Designing a nanobody against a bacterial DUF1330 protein

A proline set within a helix marks this site on a bacterial DUF1330 domain-containing protein, amid a mixture of nonpolar and charged side chains. The binder is a nanobody of 118 residues. All structures here are computed, and their implications for binding are estimates that no experiment has tested.

Target sequence: MTAYVIFIREKTNDPEELKLYSAKAPIGLEGHPVTPLAVYGVHEVIEGPEAEGAALLEFPSFEEAKAWYYSPAYQDAVQHRLKGGTYRGMIIEGIPKEEKGVFFE

Starting nanobody: EVQLVESGGGLVQPGGSLTLSCAASGSISRSINMAWYRQAPGKKRELVAGINPEGTAVYADSVKGRFTISRDNAKNSVYLQMNSLRAEDTAVYYCAVIELSKTIKFHWGQGTLVTVSS

Numbering runs sequentially along each chain and follows no antibody scheme. Each variant is made from, and compared with, the best design so far, called the baseline.

In the nanobody's CDR2, N52 hydrogen-bonds to target S22 and rests against A23. Is N52F predicted to be deleterious to binding? Yes, and the starting design stays. The variant cannot be placed on the target with confidence, perhaps because a rigid aromatic ring is too bulky so near the helix.

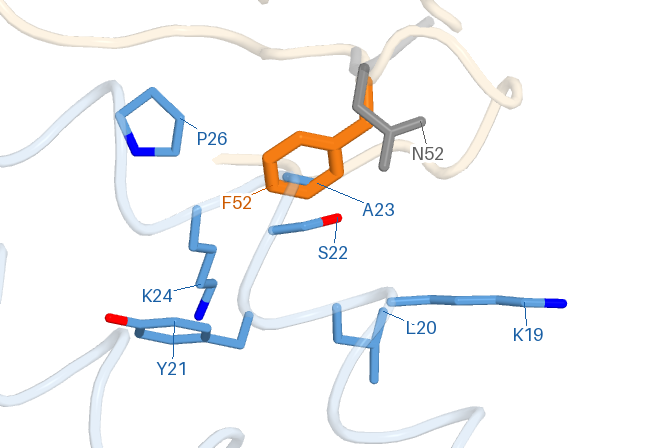
N52F is laid onto the earlier pose near target S22 and A23, with the old side chain gray, the new one orange and target residues blue. Dashes in these pictures mark polar contacts in a single prediction; the discussion ignores those that don't recur across predictions.

V58, also in CDR2, lies against target A23 and K24. Does V58Q show enhanced predicted affinity over the baseline? No, it is diminished, and no reliable pose emerges. A longer, polar glutamine probably suits the alanine methyl and the lysine's hydrocarbon stem less well than valine does.

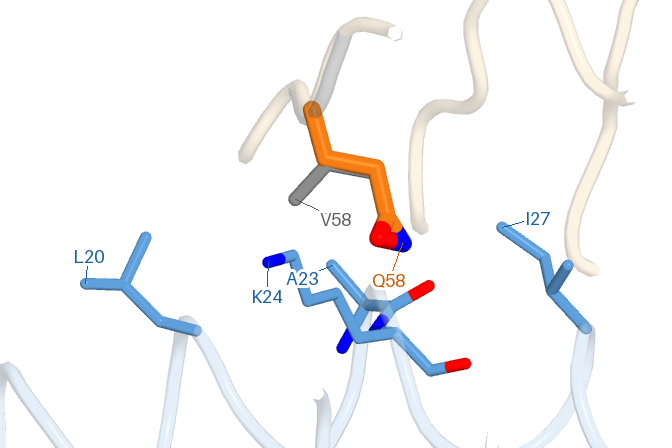
V58Q is overlaid on the earlier pose beside target L20, A23, K24 and I27.

F106 in CDR3 meets target L29 and E30. Would F106I outcompete the baseline for the target? No, it is expected to lose. Its placement becomes uncertain, which suggests that isoleucine cannot replace the ring's broad packing surface.

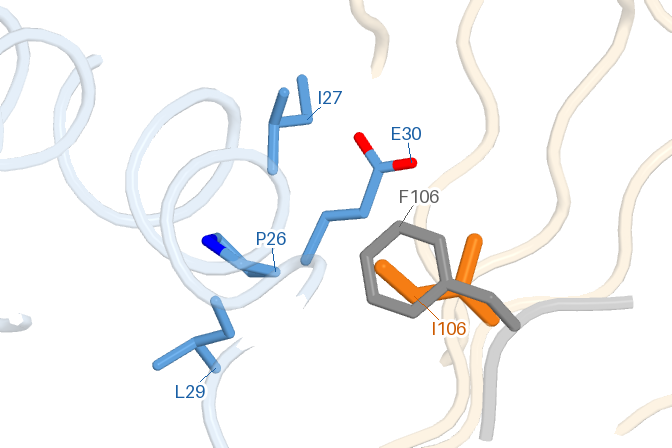
F106I is shown with target P26, I27, L29 and E30.

N52A removes the CDR2 amide that bonds to target S22 and touches A23. Does it compromise modelled binding? No, it is an improvement and becomes the baseline. Alanine keeps the A23 contact without the hydrogen bond. That bond may have earned too little to repay the cost of stripping water from the amide.

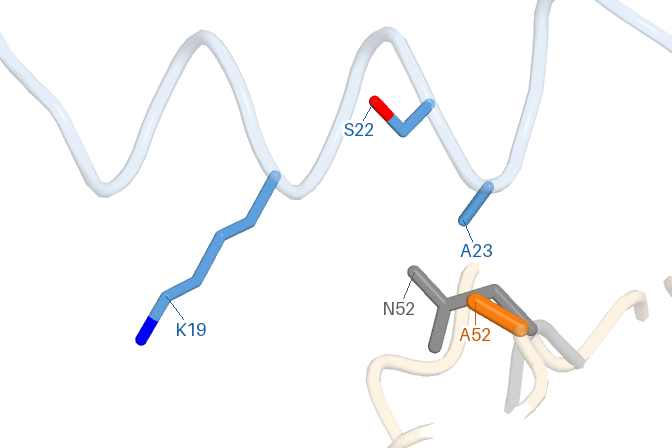
N52A appears beside target K19, S22 and A23.

I98 in CDR3 sits against target P26 and I27. True or false: I98F changes predicted binding very little. False; it deteriorates sharply. No dependable complex is found, possibly because the larger ring pushes apart surfaces that already fit closely.

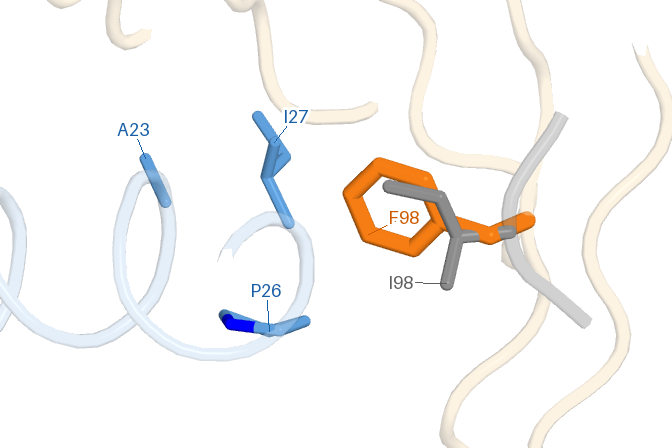
I98F is shown with target A23, P26 and I27.

K102 in CDR3 only grazes target T35 and P36. Is the charge reversal K102D deleterious to computed binding? Yes, so lysine stays. Aspartate brushes T35 alone, but such faint contacts do not explain the result.

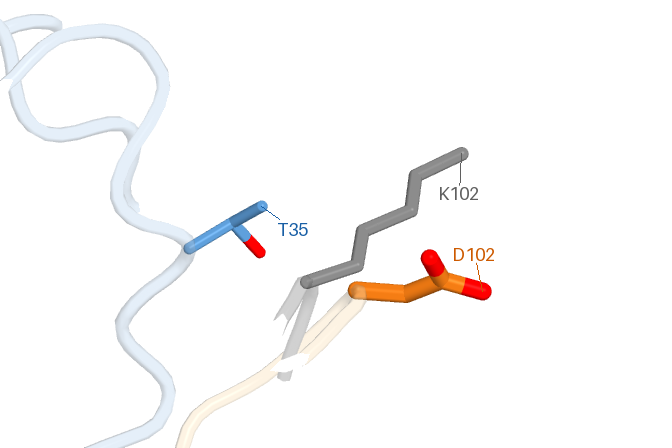
K102D appears near target T35.

Its CDR3 neighbor S101 makes glancing contact with target P36. Does S101G show enhanced predicted affinity? Yes, and it joins N52A in the baseline. Glycine touches P36 just as lightly, so the contacts offer no explanation. Its backbone freedom may let the loop settle more comfortably.

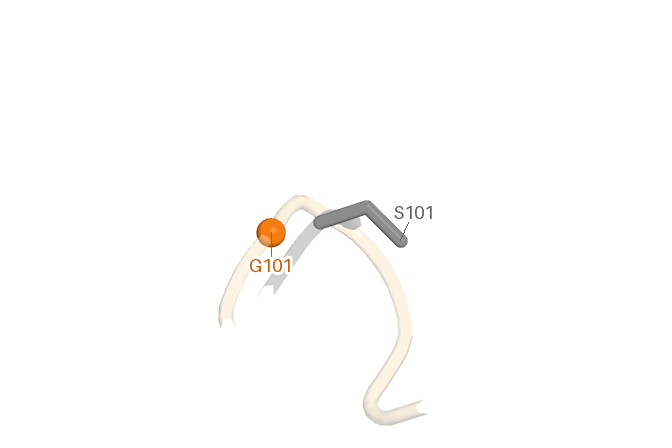
S101G is shown with no target residue close enough to draw.

I98Y puts tyrosine where the binder's isoleucine meets target P26 and I27. Would this variant outcompete the baseline? No, it is predicted to lose by a wide margin. Like phenylalanine, tyrosine leaves the pose unresolved, pointing to a poor fit for a ring with or without a hydroxyl.

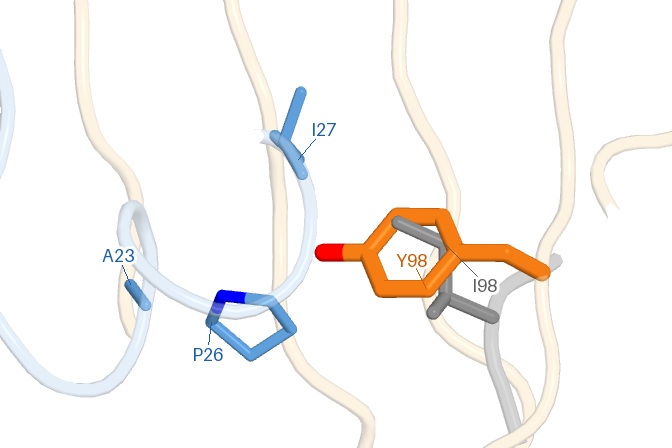
I98Y appears with target A23, P26 and I27.

Binder F106 still contacts target L29 and E30 now that A52 and G101 are in place. Does F106I compromise predicted binding in this setting? Yes, severely. Again there is no trustworthy pose, so the gains elsewhere apparently do not make the ring dispensable.

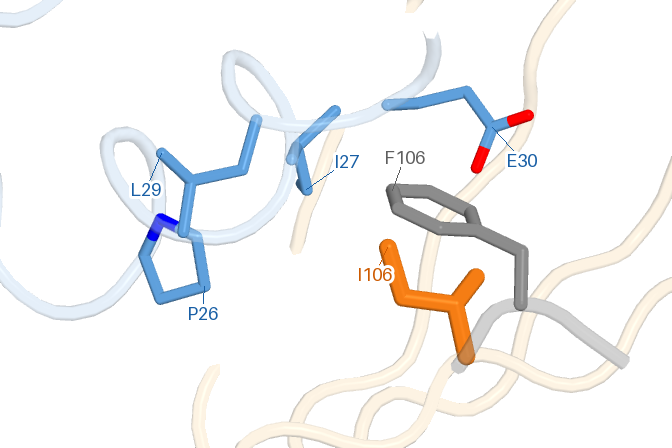
F106I is drawn beside target P26, I27, L29 and E30.

In CDR2, A52 touches target A23, while T56 lies along K19, L20 and A23. True or false: A52L together with T56V changes modelled binding very little. False; it deteriorates greatly, and the placement becomes unreliable. Leucine's shape may fit poorly, or the threonine hydroxyl may matter, but the pair cannot separate these possibilities.

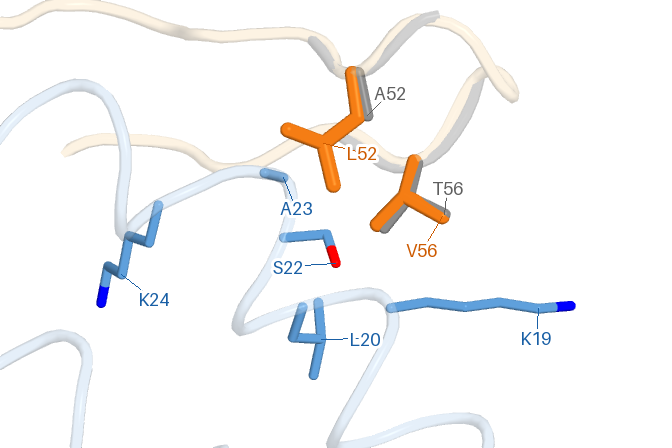
A52L and T56V are laid onto the earlier pose near target K19, L20, S22 and A23.

The next variant combines T56L, at the CDR2 position touching target K19, L20 and A23, with I98L, at the CDR3 position touching P26 and I27. Is the pair predicted to be deleterious? Yes, strongly, with no convincing bound arrangement. Both changes remove a branch next to the backbone, which could disturb packing, though neither can be blamed alone.

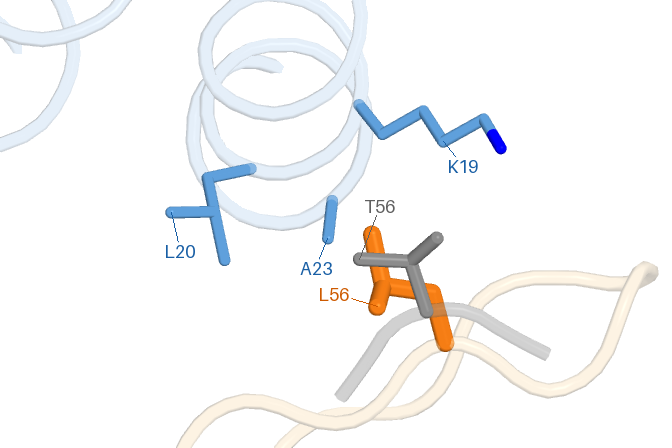
T56L is shown with target K19, L20 and A23.

F106M swaps the CDR3 ring against target L29 and E30 for a flexible chain. Does it show enhanced computed affinity? No, affinity is predicted to fall greatly, and the pose is uncertain. Methionine is large and nonpolar too, so phenylalanine's flat, rigid shape is probably what counts.

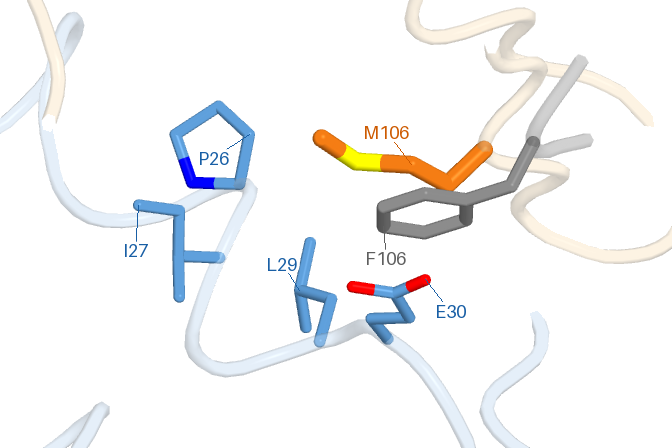
F106M appears with target P26, I27, L29 and E30.

In the current baseline, N33 of CDR1 hydrogen-bonds to the backbone of target S22 and leans on P26. Would N33V outcompete the baseline? Yes, it is expected to, and the change is kept. Valine nestles against target A23, P26 and I27, a nonpolar patch that likely suits it better than an amide. Nearby contacts shift too: binder I32 now reaches target P26, binder L100 trades P26 for P36, and binder T56 lets go of A23.

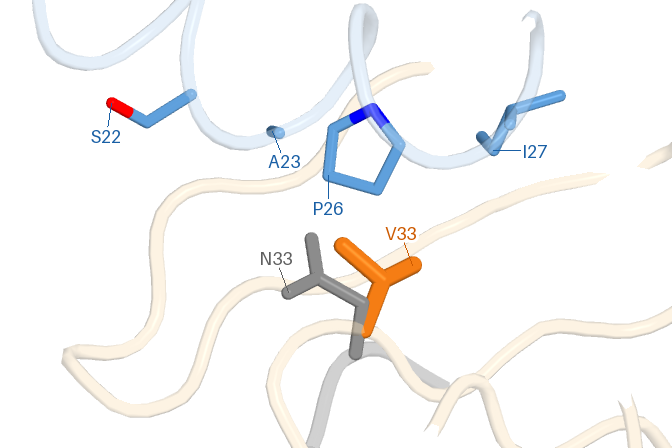
N33V is shown beside target S22, A23, P26 and I27.

A52 in CDR2 touches target A23, and I104 in CDR3 meets target L29, V34 and P36. Does A52I with I104V compromise predicted binding? No, it is an improvement, and both enter the baseline. I52 spans target K19, S22 and A23, while V104 keeps the same partners as before. Broader packing on the helix is a plausible reason, although neither change is tested alone. Given the earlier phenylalanine and leucine variants, shape seems to matter at position 52 as well as size.

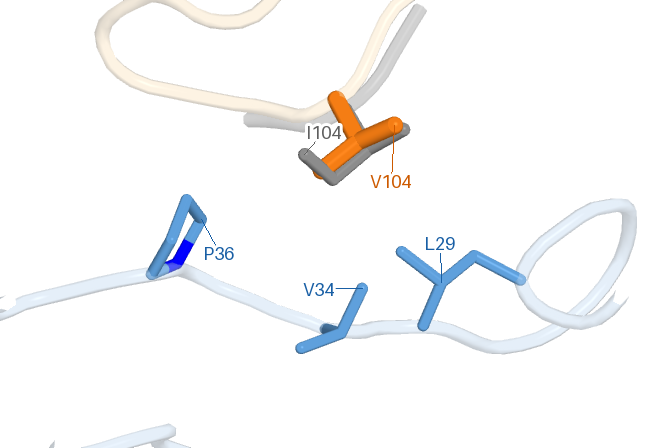
I104V appears with target L29, V34 and P36.

Binder V58 still rests on target A23 and K24. True or false: V58E changes computed binding very little. False; it deteriorates markedly. Glutamate keeps contact with K24 but loses A23, and no salt bridge appears. As with glutamine, the likely cost is nonpolar packing, for which a nearby opposite charge does not seem to compensate.

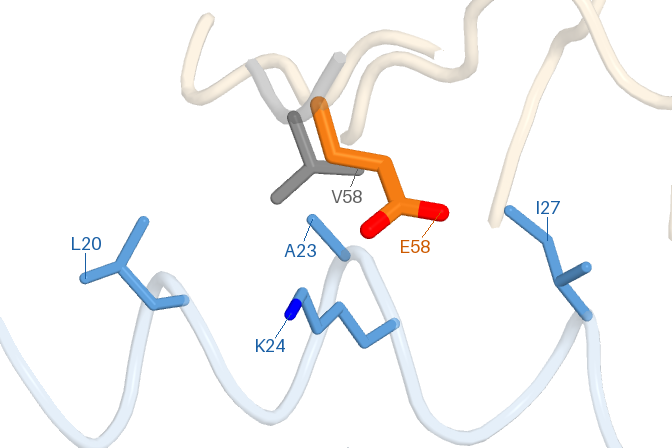
V58E is shown with target L20, A23, K24 and I27.

In this baseline, F106 of CDR3 covers target I27 as well as L29 and E30. Is F106L deleterious to predicted binding? Yes, highly so. Leucine retains only E30, while binder R45 loses its salt bridge to that residue and binder I52 loses target K19. These wider losses suggest that the ring helps hold the whole nanobody in position.

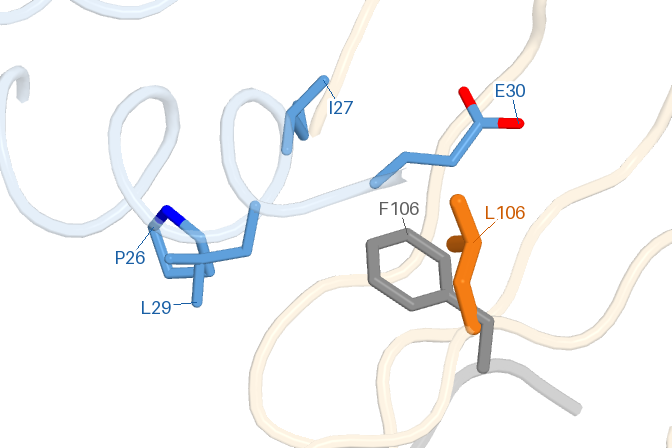
F106L appears beside target P26, I27, L29 and E30.

The best design overall carries N33V, N52I, S101G and I104V. It is predicted to bind far better than the starting nanobody, with moderate confidence in the modelled interface.

Final nanobody: EVQLVESGGGLVQPGGSLTLSCAASGSISRSIVMAWYRQAPGKKRELVAGIIPEGTAVYADSVKGRFTISRDNAKNSVYLQMNSLRAEDTAVYYCAVIELGKTVKFHWGQGTLVTVSS

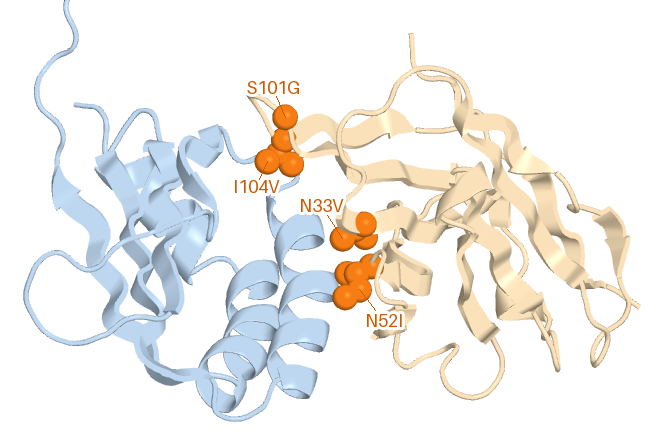
The whole final complex has the target in pale blue and the binder in pale orange, with side chains that differ from the start as orange spheres.

The predictions favor a binder that covers the target's A23, P26 and I27 patch and the adjoining helix with compact, branched, nonpolar side chains. Binder V33, I52, V58 and I98 do this, supported by I32, T56 and framework L47. Hydrogen bonds to target S22 appear expendable. Around target L29 and E30, the favored arrangement is phenylalanine at binder position 106, accompanied by framework W108 and the R45 salt bridge, although no variant alters the framework. Binder L100 and V104 extend the nonpolar surface to target P36, and glycine is preferred to serine at 101.

The predictions argue against aromatic rings at binder positions 52 and 98, glutamine or glutamate at 58, aspartate at 102, and aliphatic replacements for F106. Leucine at 52, 56 or 98 and valine at 56 also deserve caution, though they are seen only in paired changes.